The starting design was a helical minibinder of 68 residues, lying with its first and third helices against a TlpA family protein disulfide reductase from Flavobacterium.

Target sequence: MTDFSAPNPQGKIVSLKESLGKVTIVDFWASWCGPCRKENPNVVAIYKELHAKGLNIVGVSLDKEAKAWKEAIAKDGLVWTQVSHLKFWDEPIAIQYKVESIPATFILDQSGNIVAQDLRGDALKAKIIELLAK

Starting binder: DEEFDGWMELIEYMIRKIERHLRRHPNPELRRRFERLRRRARRARTAEELFRLQRDFYRLMREFGVRQ

Structure prediction before any mutation:
């Protein structure tokens, strides 16, 4: 089961099911995670190019502090759906997805099934384009 | 340093799982490699060192079938 519900930065509960696109990335990150912050510009570029073609992204943060989380979203331009229980490594969504380190990415089809994971860079973009063409 | 603390908490979580596994399934090779990684964790001073180290702990867990 891949669905979840969690608060966004404004405290509104958002579900994965209501956030699915034709292709959806579930992206596990945190404001304190240096490698995540270095990858964020690539994810932003992919979103800018492919969102109108049916790509959605749901960011799941392993932050503990709301302020740092919100500041990183703004600084890095992470304009897609963002959720967190603010539980660090005890984040229930990370436990559900069996995330063992970050950054971690899961690619979901329109029904919410995981069809790929842990792709980065050009391989991530290529896979999304492939799935969007189906 | 929040990044250092984030990686250290993950490493501590993995240490607990490996210790639980070894209590149930003693394995001298796993014990030796685990203790080497623990020593590196105690000596680490930077977030980058801990990031690399958490990957080594993760690979050890996978190699020996240690589960979360």
């Amino acid at each position: 089961m891949t669905d979840f519900s969690a608060p966004n930065p404004q405290g509104k509960i958002v579900s994965l099911k209501e956030s699915l696109g034709k292709v959806t990335i579930v992206d596990f990150w945190a404001s304190w995670c240096g490698p995540c912050r270095k990858e964020n510009p690539n994810v932003v570029a992919i979103y800018k190019e492919l969102h109108a073609k049916g790509l959605n992204i749901v960011g799941v943060s392993l932050d503990k502090e709301a302020k740092a989380w919100k500041e990183a979203i703004a600084k890095d331009g992470l304009v897609w759906t963002q959720v967190s229980h603010l539980k660090f490594w005890d984040e229930p969504i990370a436990i559900q997805y069996k995330v063992e380190s970050i950054p971690a990415t899961f690619i979901l089809d329109q029904s919410g099934n995981i069809v790929a994971q842990d792709l980065r860079g050009d391989a991530l973009k290529a896979k999304i384009i492939e799935l969007l063409a189906k | 340093d929040e990044e250092f603390d984030g990686w250290m908490e993950l490493i501590e979580y993995m240490i607990r799982k490996i210790e639980r596994h070894l209590r149930r399934h003693p394995n001298p090779e796993l014990r030796r490699r685990f203790e080497r990684l623990r020593r590196r964790a105690r000596r680490a001073r930077t977030a980058e060192e801990l990031f690399r180290l958490q990957r080594d702990f993760y690979r050890l867990m996978r190699e020996f079938g240690v589960r979360q």

On binder helix 1, E3 hydrogen-bonded to the backbone of target G34, and W7 rested against target W32, C33, W89 and I102. Binder G6, E9 and L10 also gathered around target W89. From helix 3, F51 met target P35, while Q54 and Y58 hydrogen-bonded to target S101 and E100, respectively. All structures here were modeled, and every statement about binding is a prediction drawn from them, not a measurement.

The first variant, E9K, was predicted to bind far more weakly than the start. The glutamate had lain against target F88 and W89, and with lysine the binder had no reliable placement. Reversing the charge may have been the problem, though those aromatic contacts alone did not explain it.

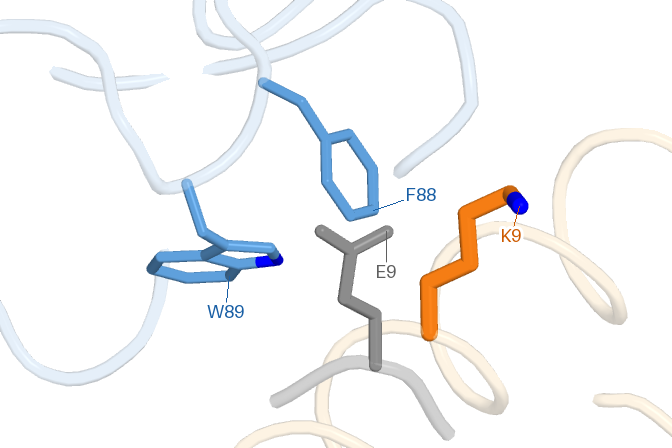
E9K beside target F88 and W89, with the old side chain gray, the new one orange and target residues blue. Dashes in these pictures mark polar contacts in a single prediction; the discussion ignores those that don't recur across predictions.

G6M also gave much weaker predicted binding, and no trustworthy pose. The glycine backbone had hydrogen-bonded to target W89, so helix 1 probably passed too close to the target there to accommodate methionine.

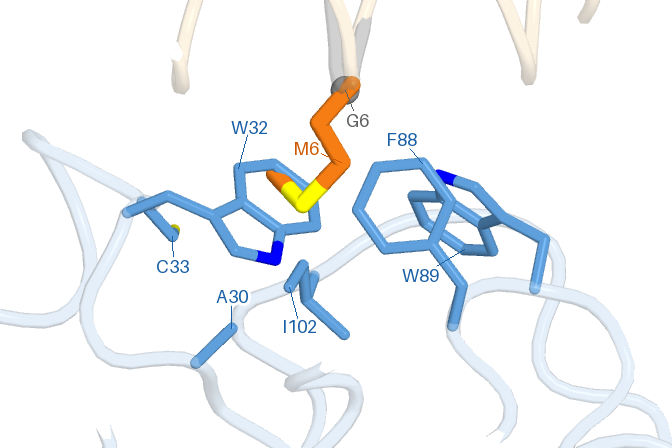
G6M laid onto the earlier pose, with target W32, C33, F88, W89 and I102.

With L10T, the binder was predicted to bind more tightly. Leucine had touched target W89 and S101; threonine kept contact with W89 and added a hydrogen bond to it. That bond plausibly outweighed the one lost between binder Q54 and target S101. This variant became the incumbent.

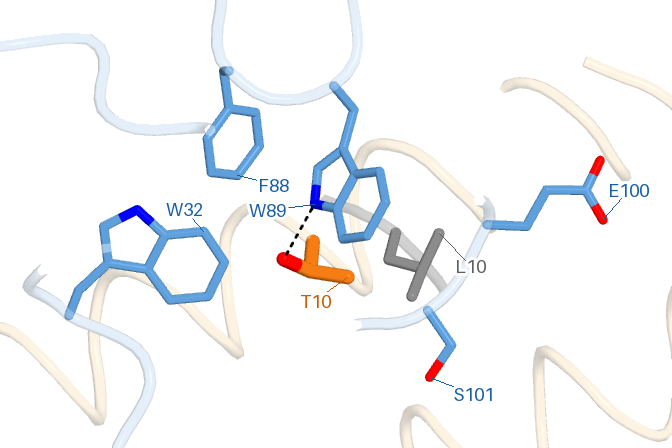
L10T among target W32, F88, W89, E100 and S101.

T10I/Q54F was predicted to bind much more weakly than the new incumbent, and its placement was uncertain. Isoleucine branches like threonine but lacks the hydroxyl for bonding to target W89, while phenylalanine added bulk where Q54 had only grazed target S101. Either could have been responsible.

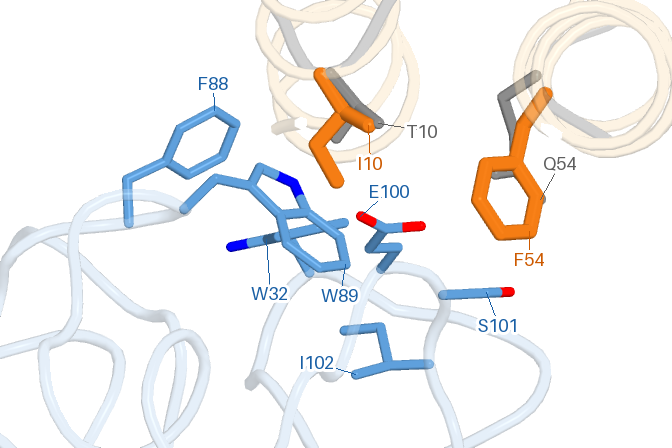
T10I/Q54F laid onto the earlier pose, near target W89, E100, S101 and I102.

Predicted binding fell sharply for Y13V/F51E. In the incumbent, Y13 of helix 1 leaned on target W89 and hydrogen-bonded to target D90, whereas valine made no lasting contact. Glutamate at 51 still met target P35, although a charge may have suited that nonpolar ring poorly. The two effects could not be separated.

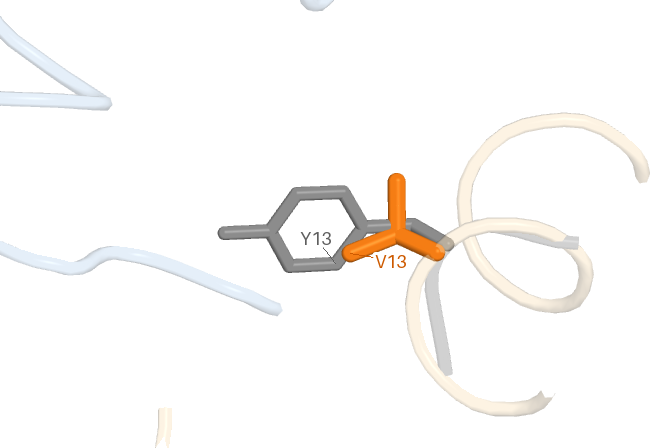
Y13V, with the old binder laid onto the new pose and no target residue near enough to draw.

W7Y/F51Y was expected to bind far more weakly. Binder W7 had covered target W32 and C33, and F51 had covered target P35, but the variant found no dependable pose. Although both positions stayed aromatic, a smaller ring at 7 or an added hydroxyl at either site may have spoiled the fit.

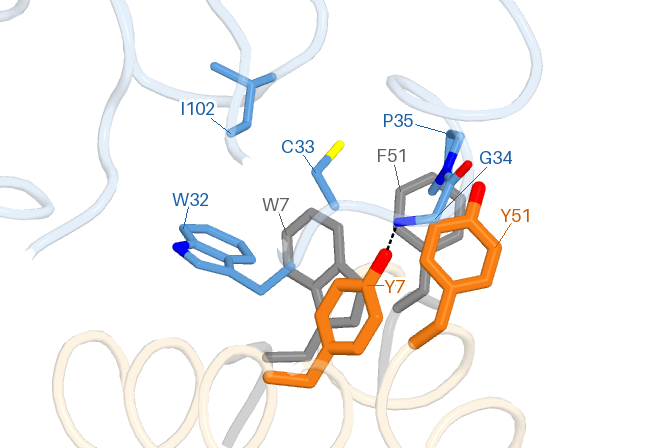
W7Y/F51Y with target W32, C33, G34, P35 and I102.

For E9L/Y58V, the prediction was much weaker binding, in a different pose. The incumbent's E9 had formed a salt bridge with target K64 and touched target F88; leucine held neither. Binder Y58 had lain against target E100 and S101, while valine met W89 and E100. Losing the charge pair was one plausible cause.

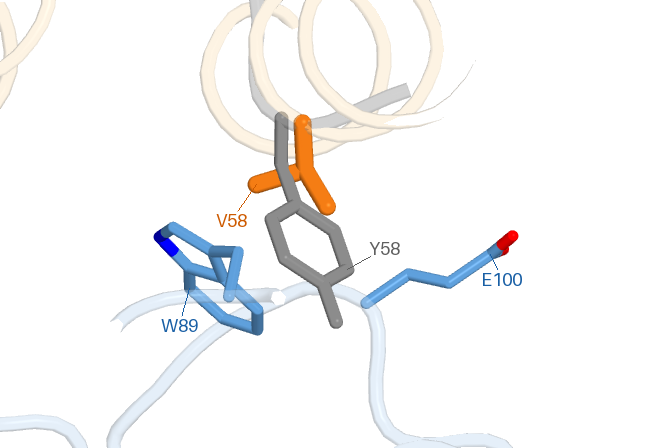
Y58V near target W89 and E100, with the old binder laid onto the new pose.

W7Y/T10L was likewise predicted to bind far more weakly, and could not be placed with confidence. It gave up threonine's hydrogen bond to target W89 and removed the broad indole from target W32 and C33. Leucine had given a defined pose in the starting design, which cast suspicion on the tyrosine.

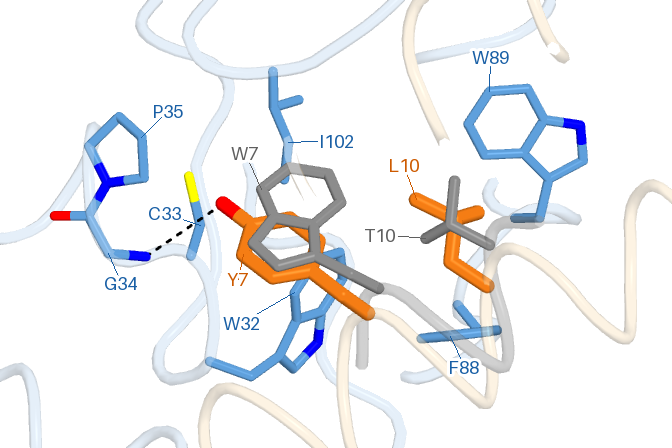
W7Y/T10L with target W32, C33, P35, F88 and W89.

E9V alone weakened predicted binding greatly and left the pose unresolved. Valine could not pair with target K64 and is also a poorer helix former than glutamate. Together with the lysine and leucine variants, this suggested that position 9 needed an acid.

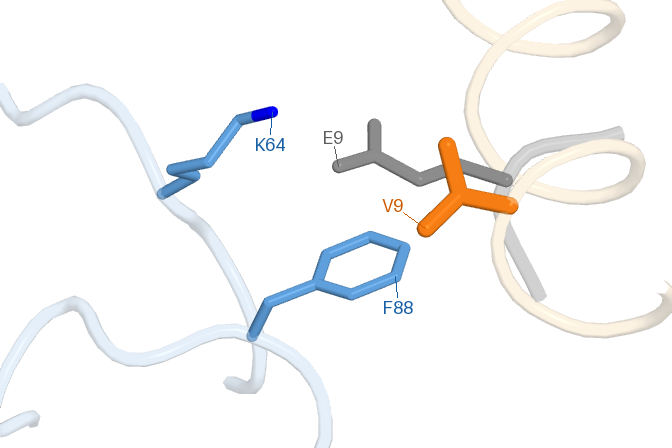
E9V beside target K64 and F88.

E9D/M14K was predicted to bind far more tightly. The shorter aspartate preserved both the salt bridge to target K64 and the contact with F88. Further along helix 1, methionine had only brushed target E100, but lysine hydrogen-bonded to its backbone, and binder Q68 gained a backbone hydrogen bond to E100 as well. These new bonds offered a likely explanation, though neither replacement was tested alone. Both were carried forward with L10T.

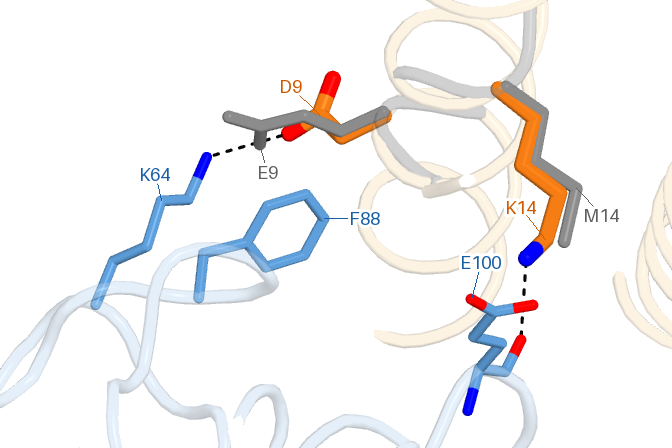
E9D/M14K with target K64, F88 and E100.

Against this incumbent, W7M/N27D had much weaker predicted binding and no convincing pose. Binder N27 sat in a loop without persistent target contact, so the likelier cause was exchanging the flat tryptophan on target W32 and C33 for flexible methionine. An effect on the binder's loop could not be excluded.

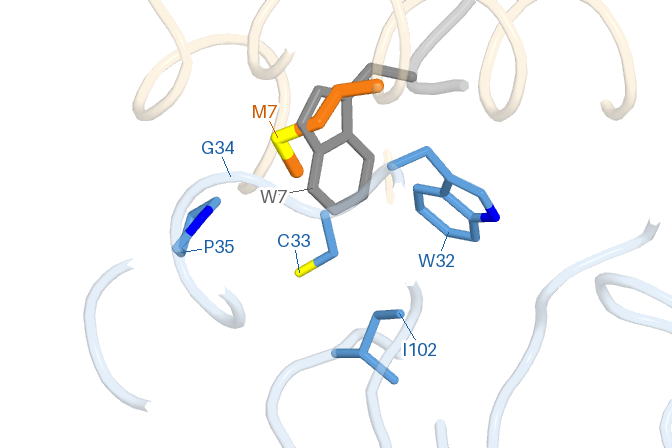
W7M with target W32, C33, G34, P35 and I102.

F51V left predicted binding essentially unchanged. Valine reached target P35 as phenylalanine had, suggesting that a modest nonpolar side chain was enough against the proline. The incumbent kept F51.

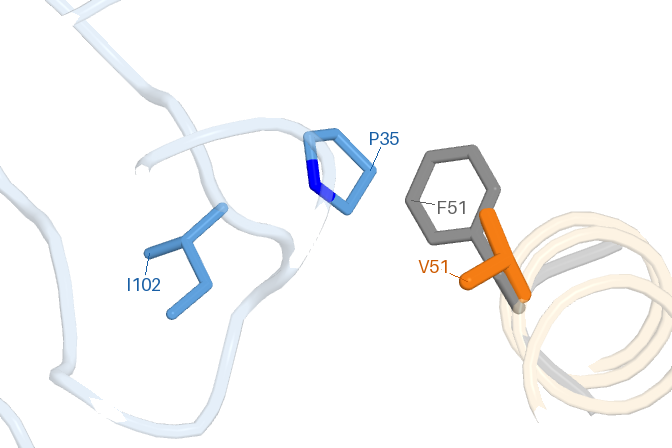
F51V beside target P35 and I102.

F51T/Q68V was predicted to bind much more weakly. Threonine, similar in size to valine but polar, scarcely reached target P35. At the binder's C-terminus, V68 still touched target E100 but lacked the backbone hydrogen bond. Either loss could have contributed.

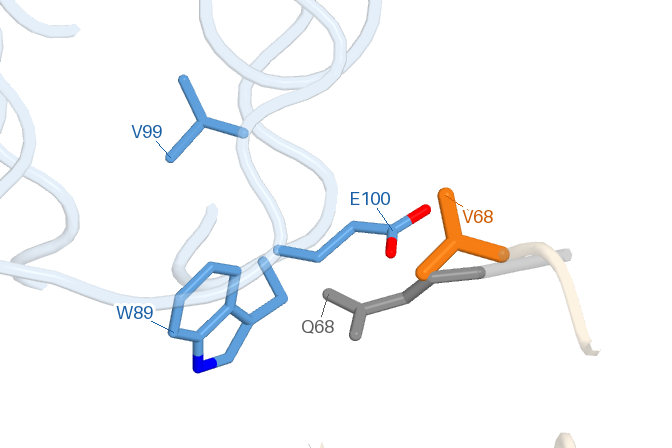
Q68V with target W89, V99 and E100.

The Q68N variant was expected to bind about as tightly as the incumbent. Asparagine kept both the packing and the backbone hydrogen bond with target E100, so the length of the amide side chain seemed to matter little. The replacement was not retained.

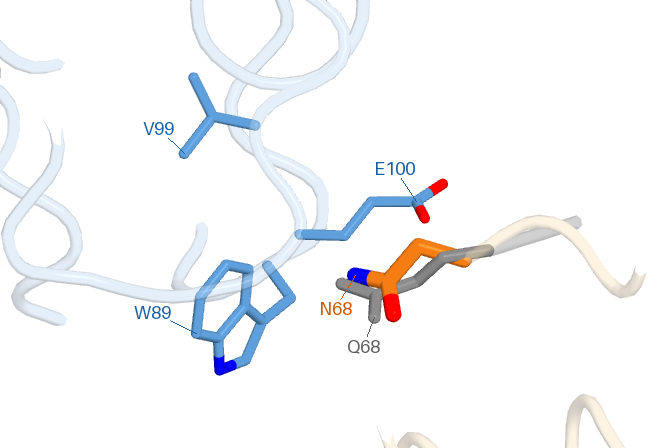
Q68N with target W89, V99 and E100.

D9T brought a large drop in predicted binding. Threonine still lay against target F88, but the salt bridge to target K64 was gone. Because the packing survived, this single replacement pointed clearly toward charge as the important property at position 9.

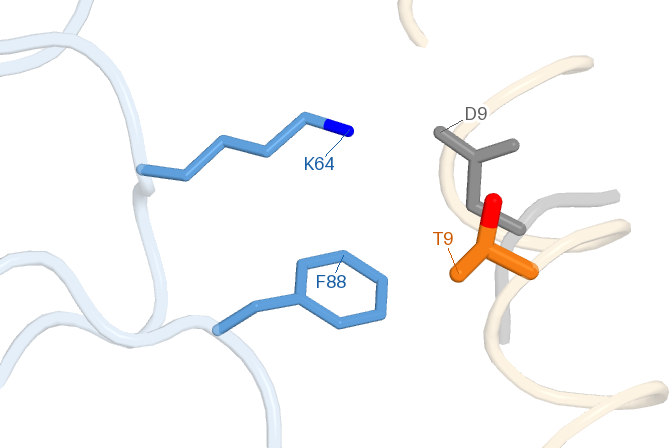
D9T beside target K64 and F88.

E2L/Y58V was predicted to bind more tightly and became the incumbent. Near the start of helix 1, leucine settled against target W32, which glutamate had hardly touched, a natural pairing of nonpolar surfaces. Valine at 58 kept contact with target E100 but left S101. Meanwhile, binder Q54 regained its hydrogen bond to S101, binder R62 formed a salt bridge with E100, and binder Q68 lost its backbone bond. The smaller valine may have let its neighbors approach, but the credit could not be divided. Its presence here suggested that E9L had been the main liability in E9L/Y58V.

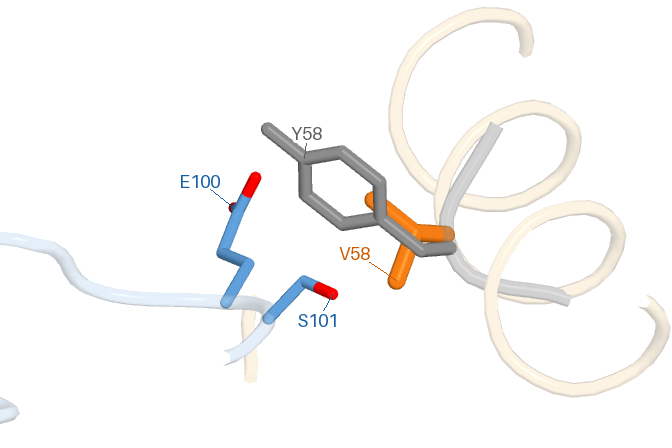
Y58V beside target E100 and S101.

The best design overall thus carried E2L/E9D/L10T/M14K/Y58V. It had a confidently modeled interface and was predicted to bind far more tightly than the start.

Final binder: DLEFDGWMDTIEYKIRKIERHLRRHPNPELRRRFERLRRRARRARTAEELFRLQRDFVRLMREFGVRQ

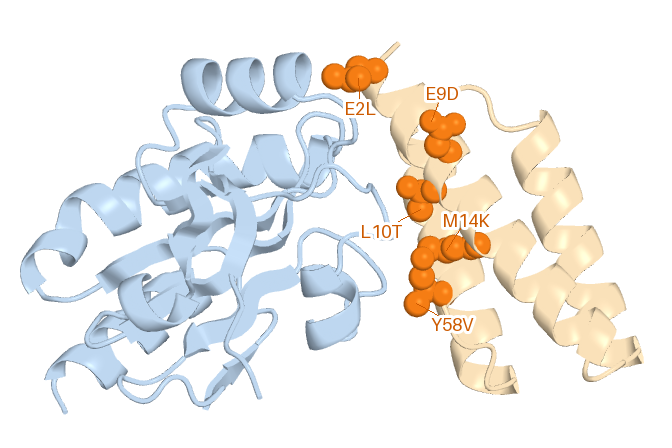
The final complex, with the target pale blue, the binder pale orange and side chains that differ from the start as orange spheres.

The predictions favored a binder whose first helix carried most of the interface. The clearest preference was for an acid at position 9, facing target K64. Around target W89, they favored glycine at 6 and a hydrogen-bonding threonine at 10. Evidence from paired replacements supported tryptophan at 7 and leucine at 2 against target W32, tyrosine at 13 against target W89 and D90, and lysine at 14 reaching the backbone of target E100.

On helix 3, a nonpolar phenylalanine or valine at 51 suited target P35. The best model placed Q54 against target S101, and a small V58 and positive R62 against target E100, where either amide had served at the binder's terminal position 68. The predictions disfavored neutral or positive residues at 9 and bulk at 6, and, less conclusively, replacing W7 or Y13, removing the hydroxyl at 10, or putting a polar side chain at 51.